# Changing a minibinder against the Tle3 phospholipase domain

The binder covers a surface where a strand of the target runs alongside helices lined with nonpolar side chains. The target is a Tle3 domain-containing protein, a type VI secretion effector phospholipase from Gammaproteobacteria.

Target sequence: LFLWLHIQHMNPTNDRQVYACPPRPYYVVAALRLAKLVAAIRSKQADVPVTIVCHSQGNMIGMAAAFLGDQLDPVTDAAGKTGRCVADNYVLC

Starting binder, 90 residues: SRRERLRRRAREAIRQARRRHPDVFDDDGHPFIIVEDLDDGDEVILIVVLRAAGGHIIIVIEPVDDDDEDAAIRRIADAAVEAIRRLRAQ

Here is the predicted structure of the unmutated complex.
Amino acid sequence: LFLWLHIQHMNPTNDRQVYACPPRPYYVVAALRLAKLVAAIRSKQADVPVTIVCHSQGNMIGMAAAFLGDQLDPVTDAAGKTGRCVADNYVLC
Amino acid sequence: SRRERLRRRAREAIRQARRRHPDVFDDDGHPFIIVEDLDDGDEVILIVVLRAAGGHIIIVIEPVDDDDEDAAIRRIADAAVEAIRRLRAQ
């Protein structure tokens, strides 16, 4: 998914012609990637405290990531501990 | 590239913040920096992952305006310091 966005960026002529303004689906893709980043962190240490600090348009991404991460199955680390794919705190600025 | 320049600048800002606030950041923690290029560059988002002293993971999400990259870089460093200090004061 990230590669798909990268490929579109590397084709500037088509990129300009295809996208007139940013649609909301790109925020959802970024939010899912953020939720999976939290999952990756917890797969290494499930109980690690995590805080996400969001600014401006990042607030939408952070909120969506919390919602999407809550829908993902909990992850299990090598010690056998489980954790949800959600940060412990979300600071919206 | 813009992506590498933004990573370099964000790393330097965190390095400077670490020097000014040595009690806030993990001594061995190196920031992990992601640049999300949304909608063909119309929106660029910096995501900075770092470790506070005591092992707390801080993720800062900052949109970058083409005309105001310096402000975004400053906000990332300031946000990281402020968030860690609030957590420690609680």

Binder Ile57, Ile59 and Ile61 lie in its third strand, which pairs through backbone hydrogen bonds with target Pro49, Thr51, Val53 and His55. Binder Glu36 forms a salt bridge with target Arg33, and the loop after it reaches target Tyr26 and Tyr27.

Every structure and binding effect described here is predicted by computation, not measured. Each variant is compared with the template, the best design so far, and all changes are in the binder.

## 1. V49T, A79R and L87G

Computed binding stays about level. In the binder's second helix, Arg79 reaches target Val53, His55 and Cys93 and hydrogen-bonds to the histidine, while Gly87 gives up leucine's contact with target Thr51. Binder Thr49, like valine, only grazes the target. Gains and losses may cancel, and the starting design remains the template.

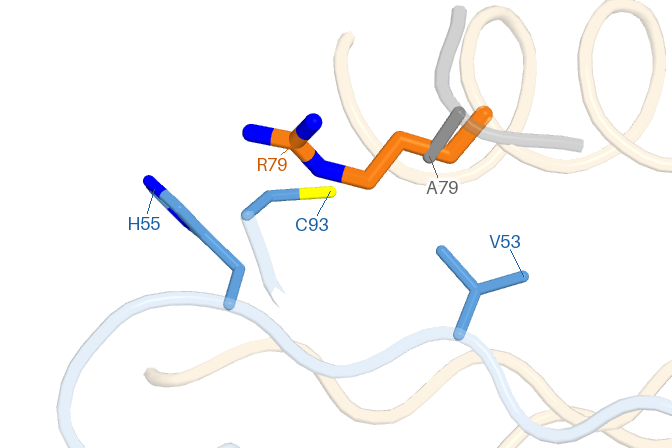
A79R beside target Val53, His55 and Cys93, with the old side chain gray, the new one orange and target residues blue. Here and below, any dashes link polar atoms that lie close in one sampled model; the description keeps to bonds found in a majority of the models.

## 2. H56D, P63Y and L87T

These changes are expected to make little difference and are not kept. Binder Asp56 still meets target Pro49 but loses histidine's contacts with Val50 and Thr51. Binder Tyr63 retains target Gln57 without His55, and Thr87 hardly reaches target Thr51. A new hydrogen bond from binder Arg51 to target Gln45 may compensate.

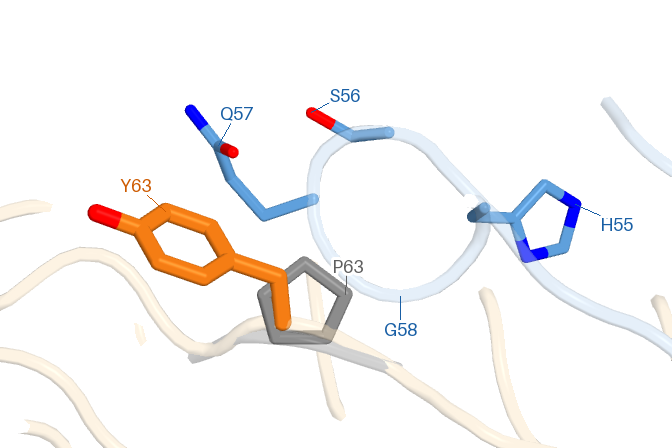
P63Y with target His55, Ser56, Gln57 and Gly58.

## 3. D37A

Computed binding holds steady, and so does the template. Neither aspartate nor alanine at this first-strand position touches the target consistently, which probably explains why the charge is dispensable.

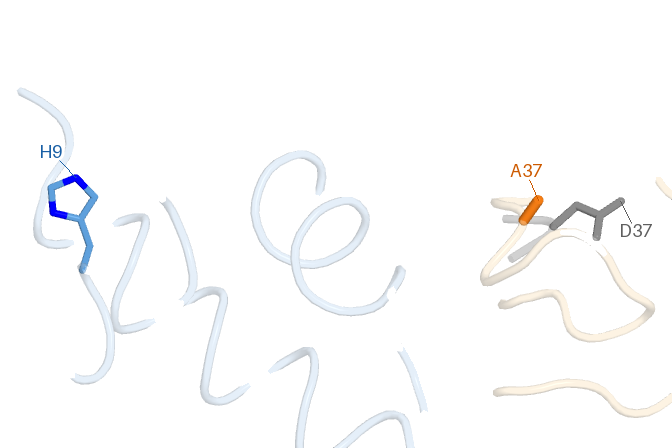
D37A with target His9.

## 4. D40L, G55E and I57V

Predicted binding is essentially unchanged, so the template stands. Binder Leu40 gains target Tyr26 as neighboring Asp39 loses it, and Glu55 only skims the surface. The shorter binder Val57 no longer reaches target Val50 but preserves the strand pairing and the contacts with target Ile41 and Val48.

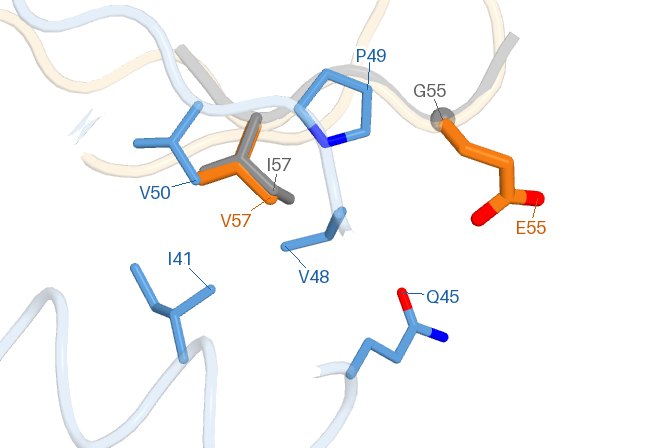
I57V and G55E with target Ile41, Gln45, Val48, Pro49 and Val50.

## 5. D40W, H56M and R75Y

Computed binding goes down, and the variant is dropped. Binder Trp40 finds target Pro25 and Tyr75 meets target His55, but the binder shifts. Its Met56 takes over the backbone bonds to target Pro49 and Thr51 that Ile57 made, suggesting that the strand slips out of register. No single change can be blamed.

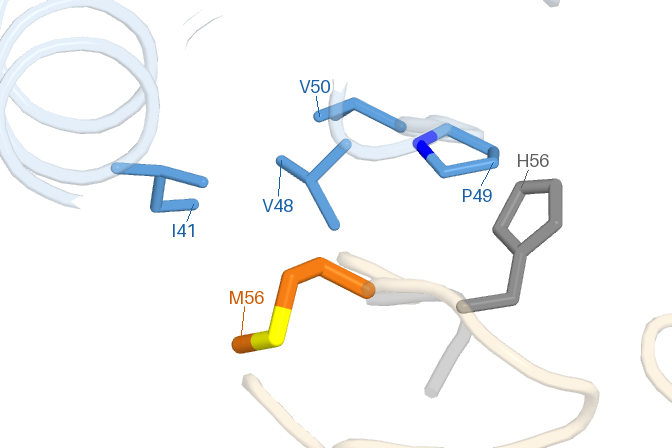
H56M with target Ile41, Val48, Pro49 and Val50, the old binder laid onto the new pose.

## 6. H56W

This change is expected to be neutral and is not adopted. Tryptophan stays against target Pro49 but loses Val50 and the hydrogen bond to Thr51. As the aspartate variant also suggests, those histidine contacts seem to contribute little.

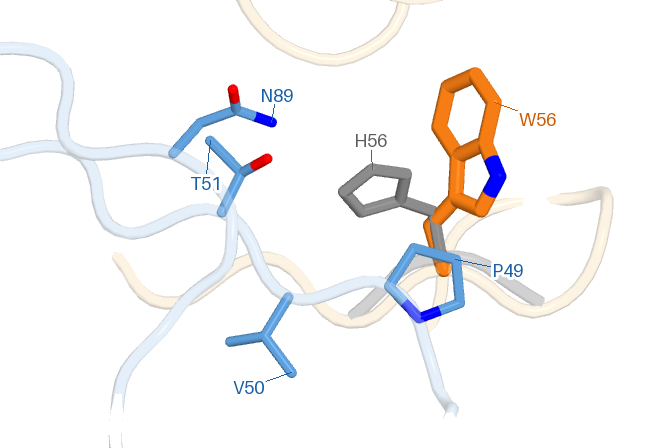
H56W with target Pro49, Val50, Thr51 and Asn89.

## 7. E62W

Computed binding goes up, making this variant the template. In the third strand, glutamate both touches and hydrogen-bonds to target His55; tryptophan keeps only the touch. Its broad ring may cover the histidine better. Contacts also appear elsewhere, with binder Glu36 meeting target Ala30, binder Glu43 meeting target Gln57, and binder Ile61 meeting target Gly58.

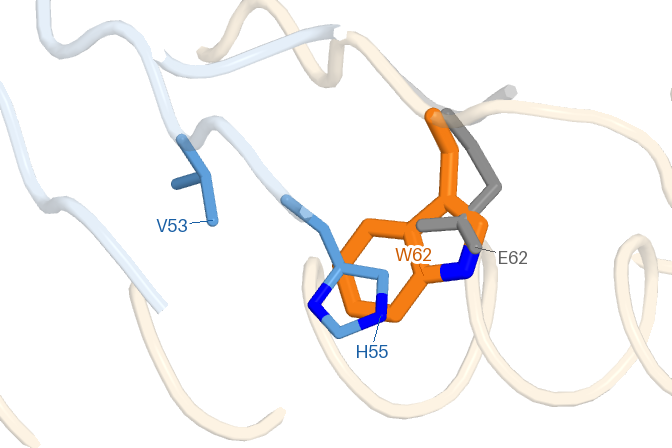
E62W with target Val53 and His55.

## 8. I47K, I57Y and I59W

Together these are expected to hurt badly, and they are discarded. Binder Tyr57 and Trp59 maintain the strand pairing, and the tryptophan adds target Leu34 and Leu37. Binder Lys47 hydrogen-bonds to the backbone of target Ala30, but binder Glu43 loses target Gln57. Bulky rings and a charge may fit poorly on this nonpolar face, despite the new contacts.

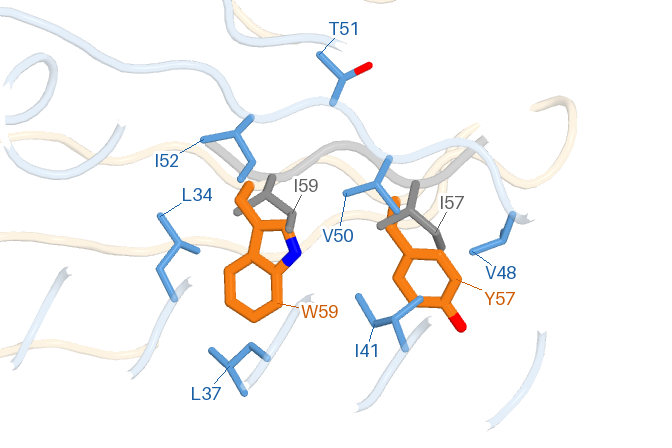
I59W and I57Y with target Leu34, Leu37, Ile41, Val48, Val50, Thr51 and Ile52.

## 9. E43F, I47A and A79H

Computed binding goes down sharply, leaving the template in place. In the binder's loop, Phe43 rests against target Tyr26 but cannot make glutamate's hydrogen bonds to target Tyr27 and Gln57. The salt bridge to target Arg33 also disappears. Binder Ala47 remains peripheral and His79 reaches target His55. The lost polar links are a plausible cause.

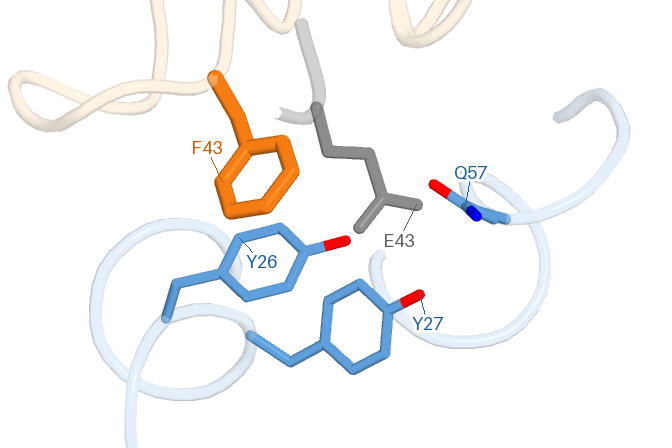
E43F with target Tyr26, Tyr27 and Gln57.

## 10. P63V

This single change is expected to hurt a great deal and is set aside. Proline, at the end of the pairing strand, nestles against target His55, Ser56 and Gln57. Valine keeps only Gln57, which binder Glu43 now loses. Proline's rigid ring may help seat this template, although tyrosine was tolerated alongside other changes before Trp62 arrived.

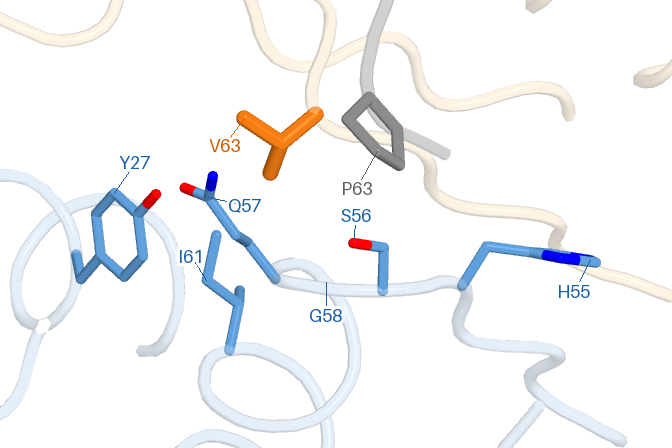
P63V with target Tyr27, His55, Ser56, Gln57, Gly58 and Ile61.

## 11. W62I

Computed binding goes down, so tryptophan stays. Isoleucine still touches target His55, but binder Glu43 again lets go of target Gln57. Since both isoleucine and glutamate fare worse here, a large aromatic surface seems to matter more than nonpolar character alone.

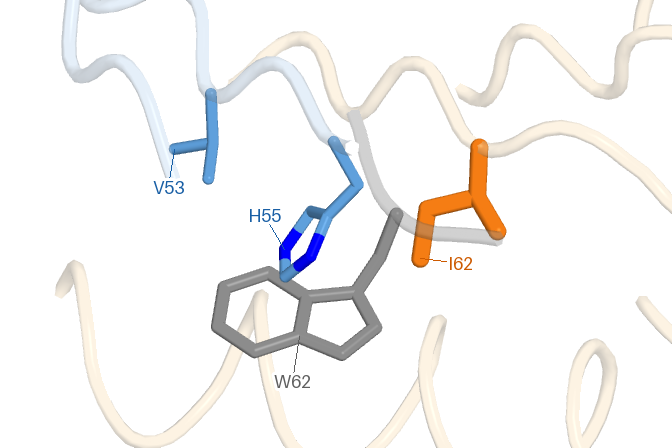
W62I with target Val53 and His55.

## 12. D40E

No real change in binding is predicted, and the template is retained. The longer loop side chain settles against target Tyr26, which aspartate merely brushes. Binder Leu38 loses that same tyrosine, so one contact may simply replace another.

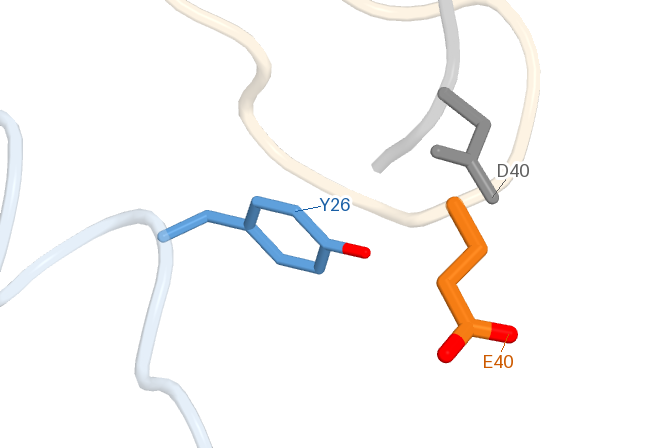
D40E with target Tyr26.

## 13. L38Q

Computed binding scarcely moves, and leucine is kept. It lies against target Tyr26 and Tyr27, whereas glutamine holds only Tyr26. This loop position apparently accepts a polar side chain of similar size.

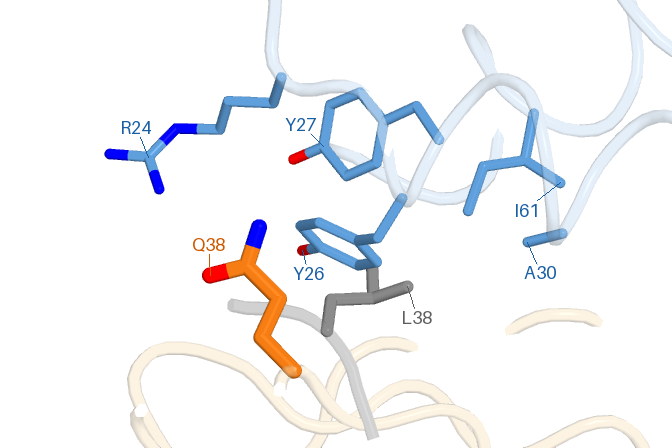
L38Q with target Arg24, Tyr26, Tyr27, Ala30 and Ile61.

## 14. P63N

Asparagine is expected to hurt, though less than valine, and the template keeps proline. It adds a hydrogen bond to target Gln57 but gives up His55 and Ser56. That bond may partly repay the loss of proline's fit.

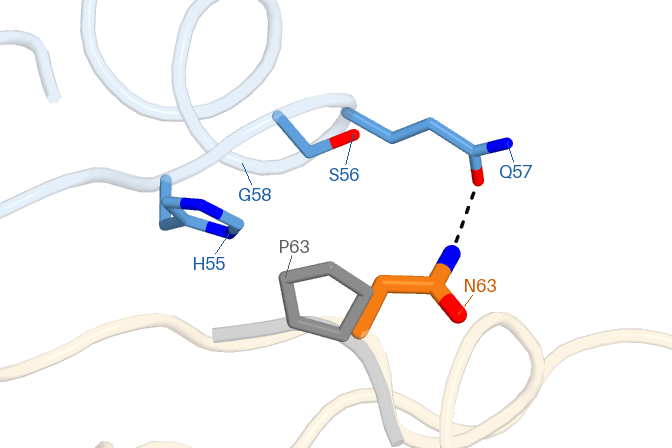
P63N with target His55, Ser56, Gln57 and Gly58.

## 15. D37P, I61V and L87I

Computed binding goes up, and all three changes enter the template. Binder Pro37 meets target Tyr26, which aspartate does not steadily reach. Binder Val61 preserves the strand pairing while trading target Ile52 for target Ile61, and binder Ile87 keeps target Thr51. Second-strand Ile47 and Val49 now engage target Leu34 and Leu37, respectively. The sheet may sit closer to the target helix, but no change can be credited alone.

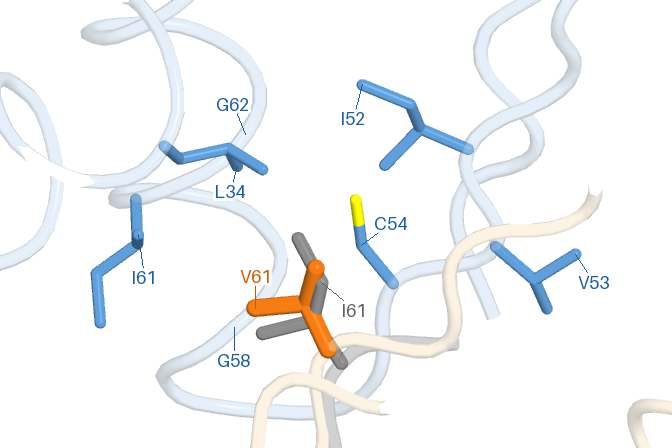
I61V with target Leu34, Ile52, Val53, Cys54, Gly58, Ile61 and Gly62.

## 16. L38I, D39I and V60A

Predicted binding goes down steeply, and the changes are abandoned. Binder Ile38 meets target Ala30 in place of Tyr27 and Gln57, while binder Ile39 and Ala60 make little or no contact. Binder Pro37 loses target Tyr26, as does Asp40's hydrogen bond. The branched isoleucines may reshape the loop, though their effect cannot be separated from V60A.

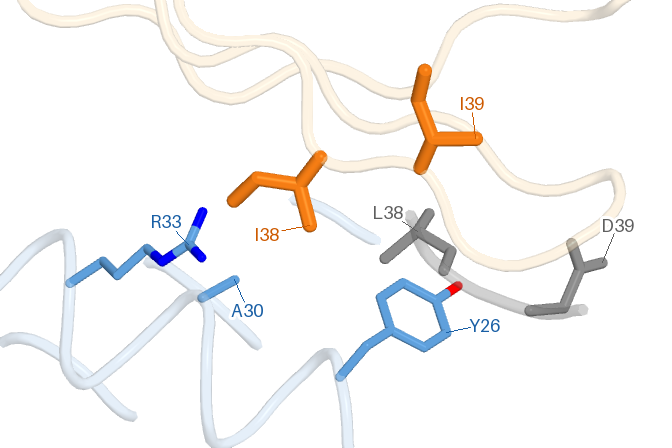
L38I and D39I with target Tyr26, Ala30 and Arg33, the old binder laid onto the new pose.

## 17. I34D, I59W and V61W

This combination is expected to hurt severely and is not kept. The binder shifts, and its Asp34 loses isoleucine's contact with target Arg33. Binder Trp59 only grazes target Val53 and Trp61 touches His55, with the backbone pairing gone at both positions. The rings are probably too large for the space between the target's strand and helices.

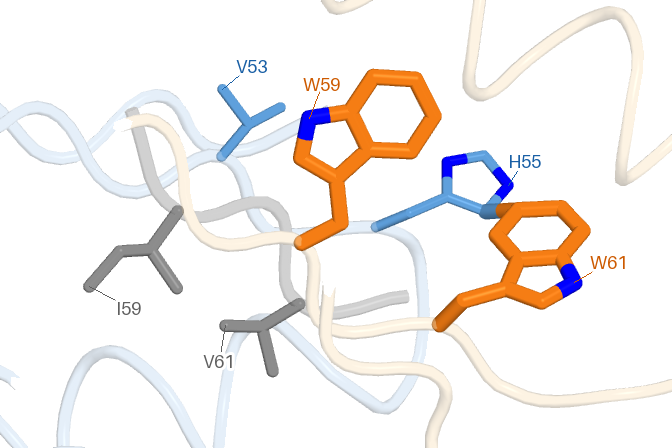
I59W and V61W with target Val53 and His55, the old binder laid onto the new pose.

## What this target wants from a binder

The best design is variant 15, which carries D37P, I61V, E62W and L87I. Its computed binding is far better than the starting design's, and its interface is predicted with confidence.

Final sequence: SRRERLRRRAREAIRQARRRHPDVFDDDGHPFIIVEPLDDGDEVILIVVLRAAGGHIIIVVWPVDDDDEDAAIRRIADAAVEAIRRIRAQ

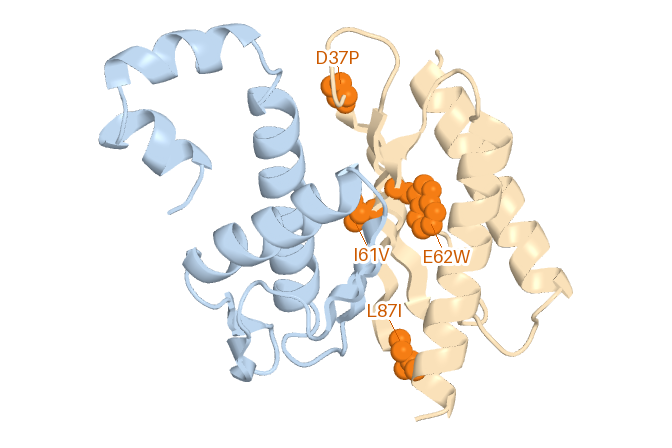
The whole final complex, target pale blue and binder pale orange, with side chains that differ from the start as orange spheres.

The predictions favor a strand paired in register with target Pro49 through His55, with compact branched side chains at binder positions 57, 59 and 61. Supported by binder Phe32, Ile47 and Val49, these cover a nonpolar patch that includes target Leu34, Leu37 and Ile41. The clearest individual preferences are tryptophan at binder position 62, against target His55, and proline after it.

The favored design also keeps binder Glu36 paired with target Arg33, Glu43 bonded to target Gln57, and Pro37, Leu38 and Asp40 around the target's tyrosines. Binder position 56 appears more forgiving, as do conservative changes at 40.

Combinations that crowd the pairing strand with aromatics at 57, 59 or 61, or that replace the loop's Asp39 or Glu43 with nonpolar residues, are predicted to bind much worse. Added contacts seem to help only when the strand pairing and the surrounding fit survive.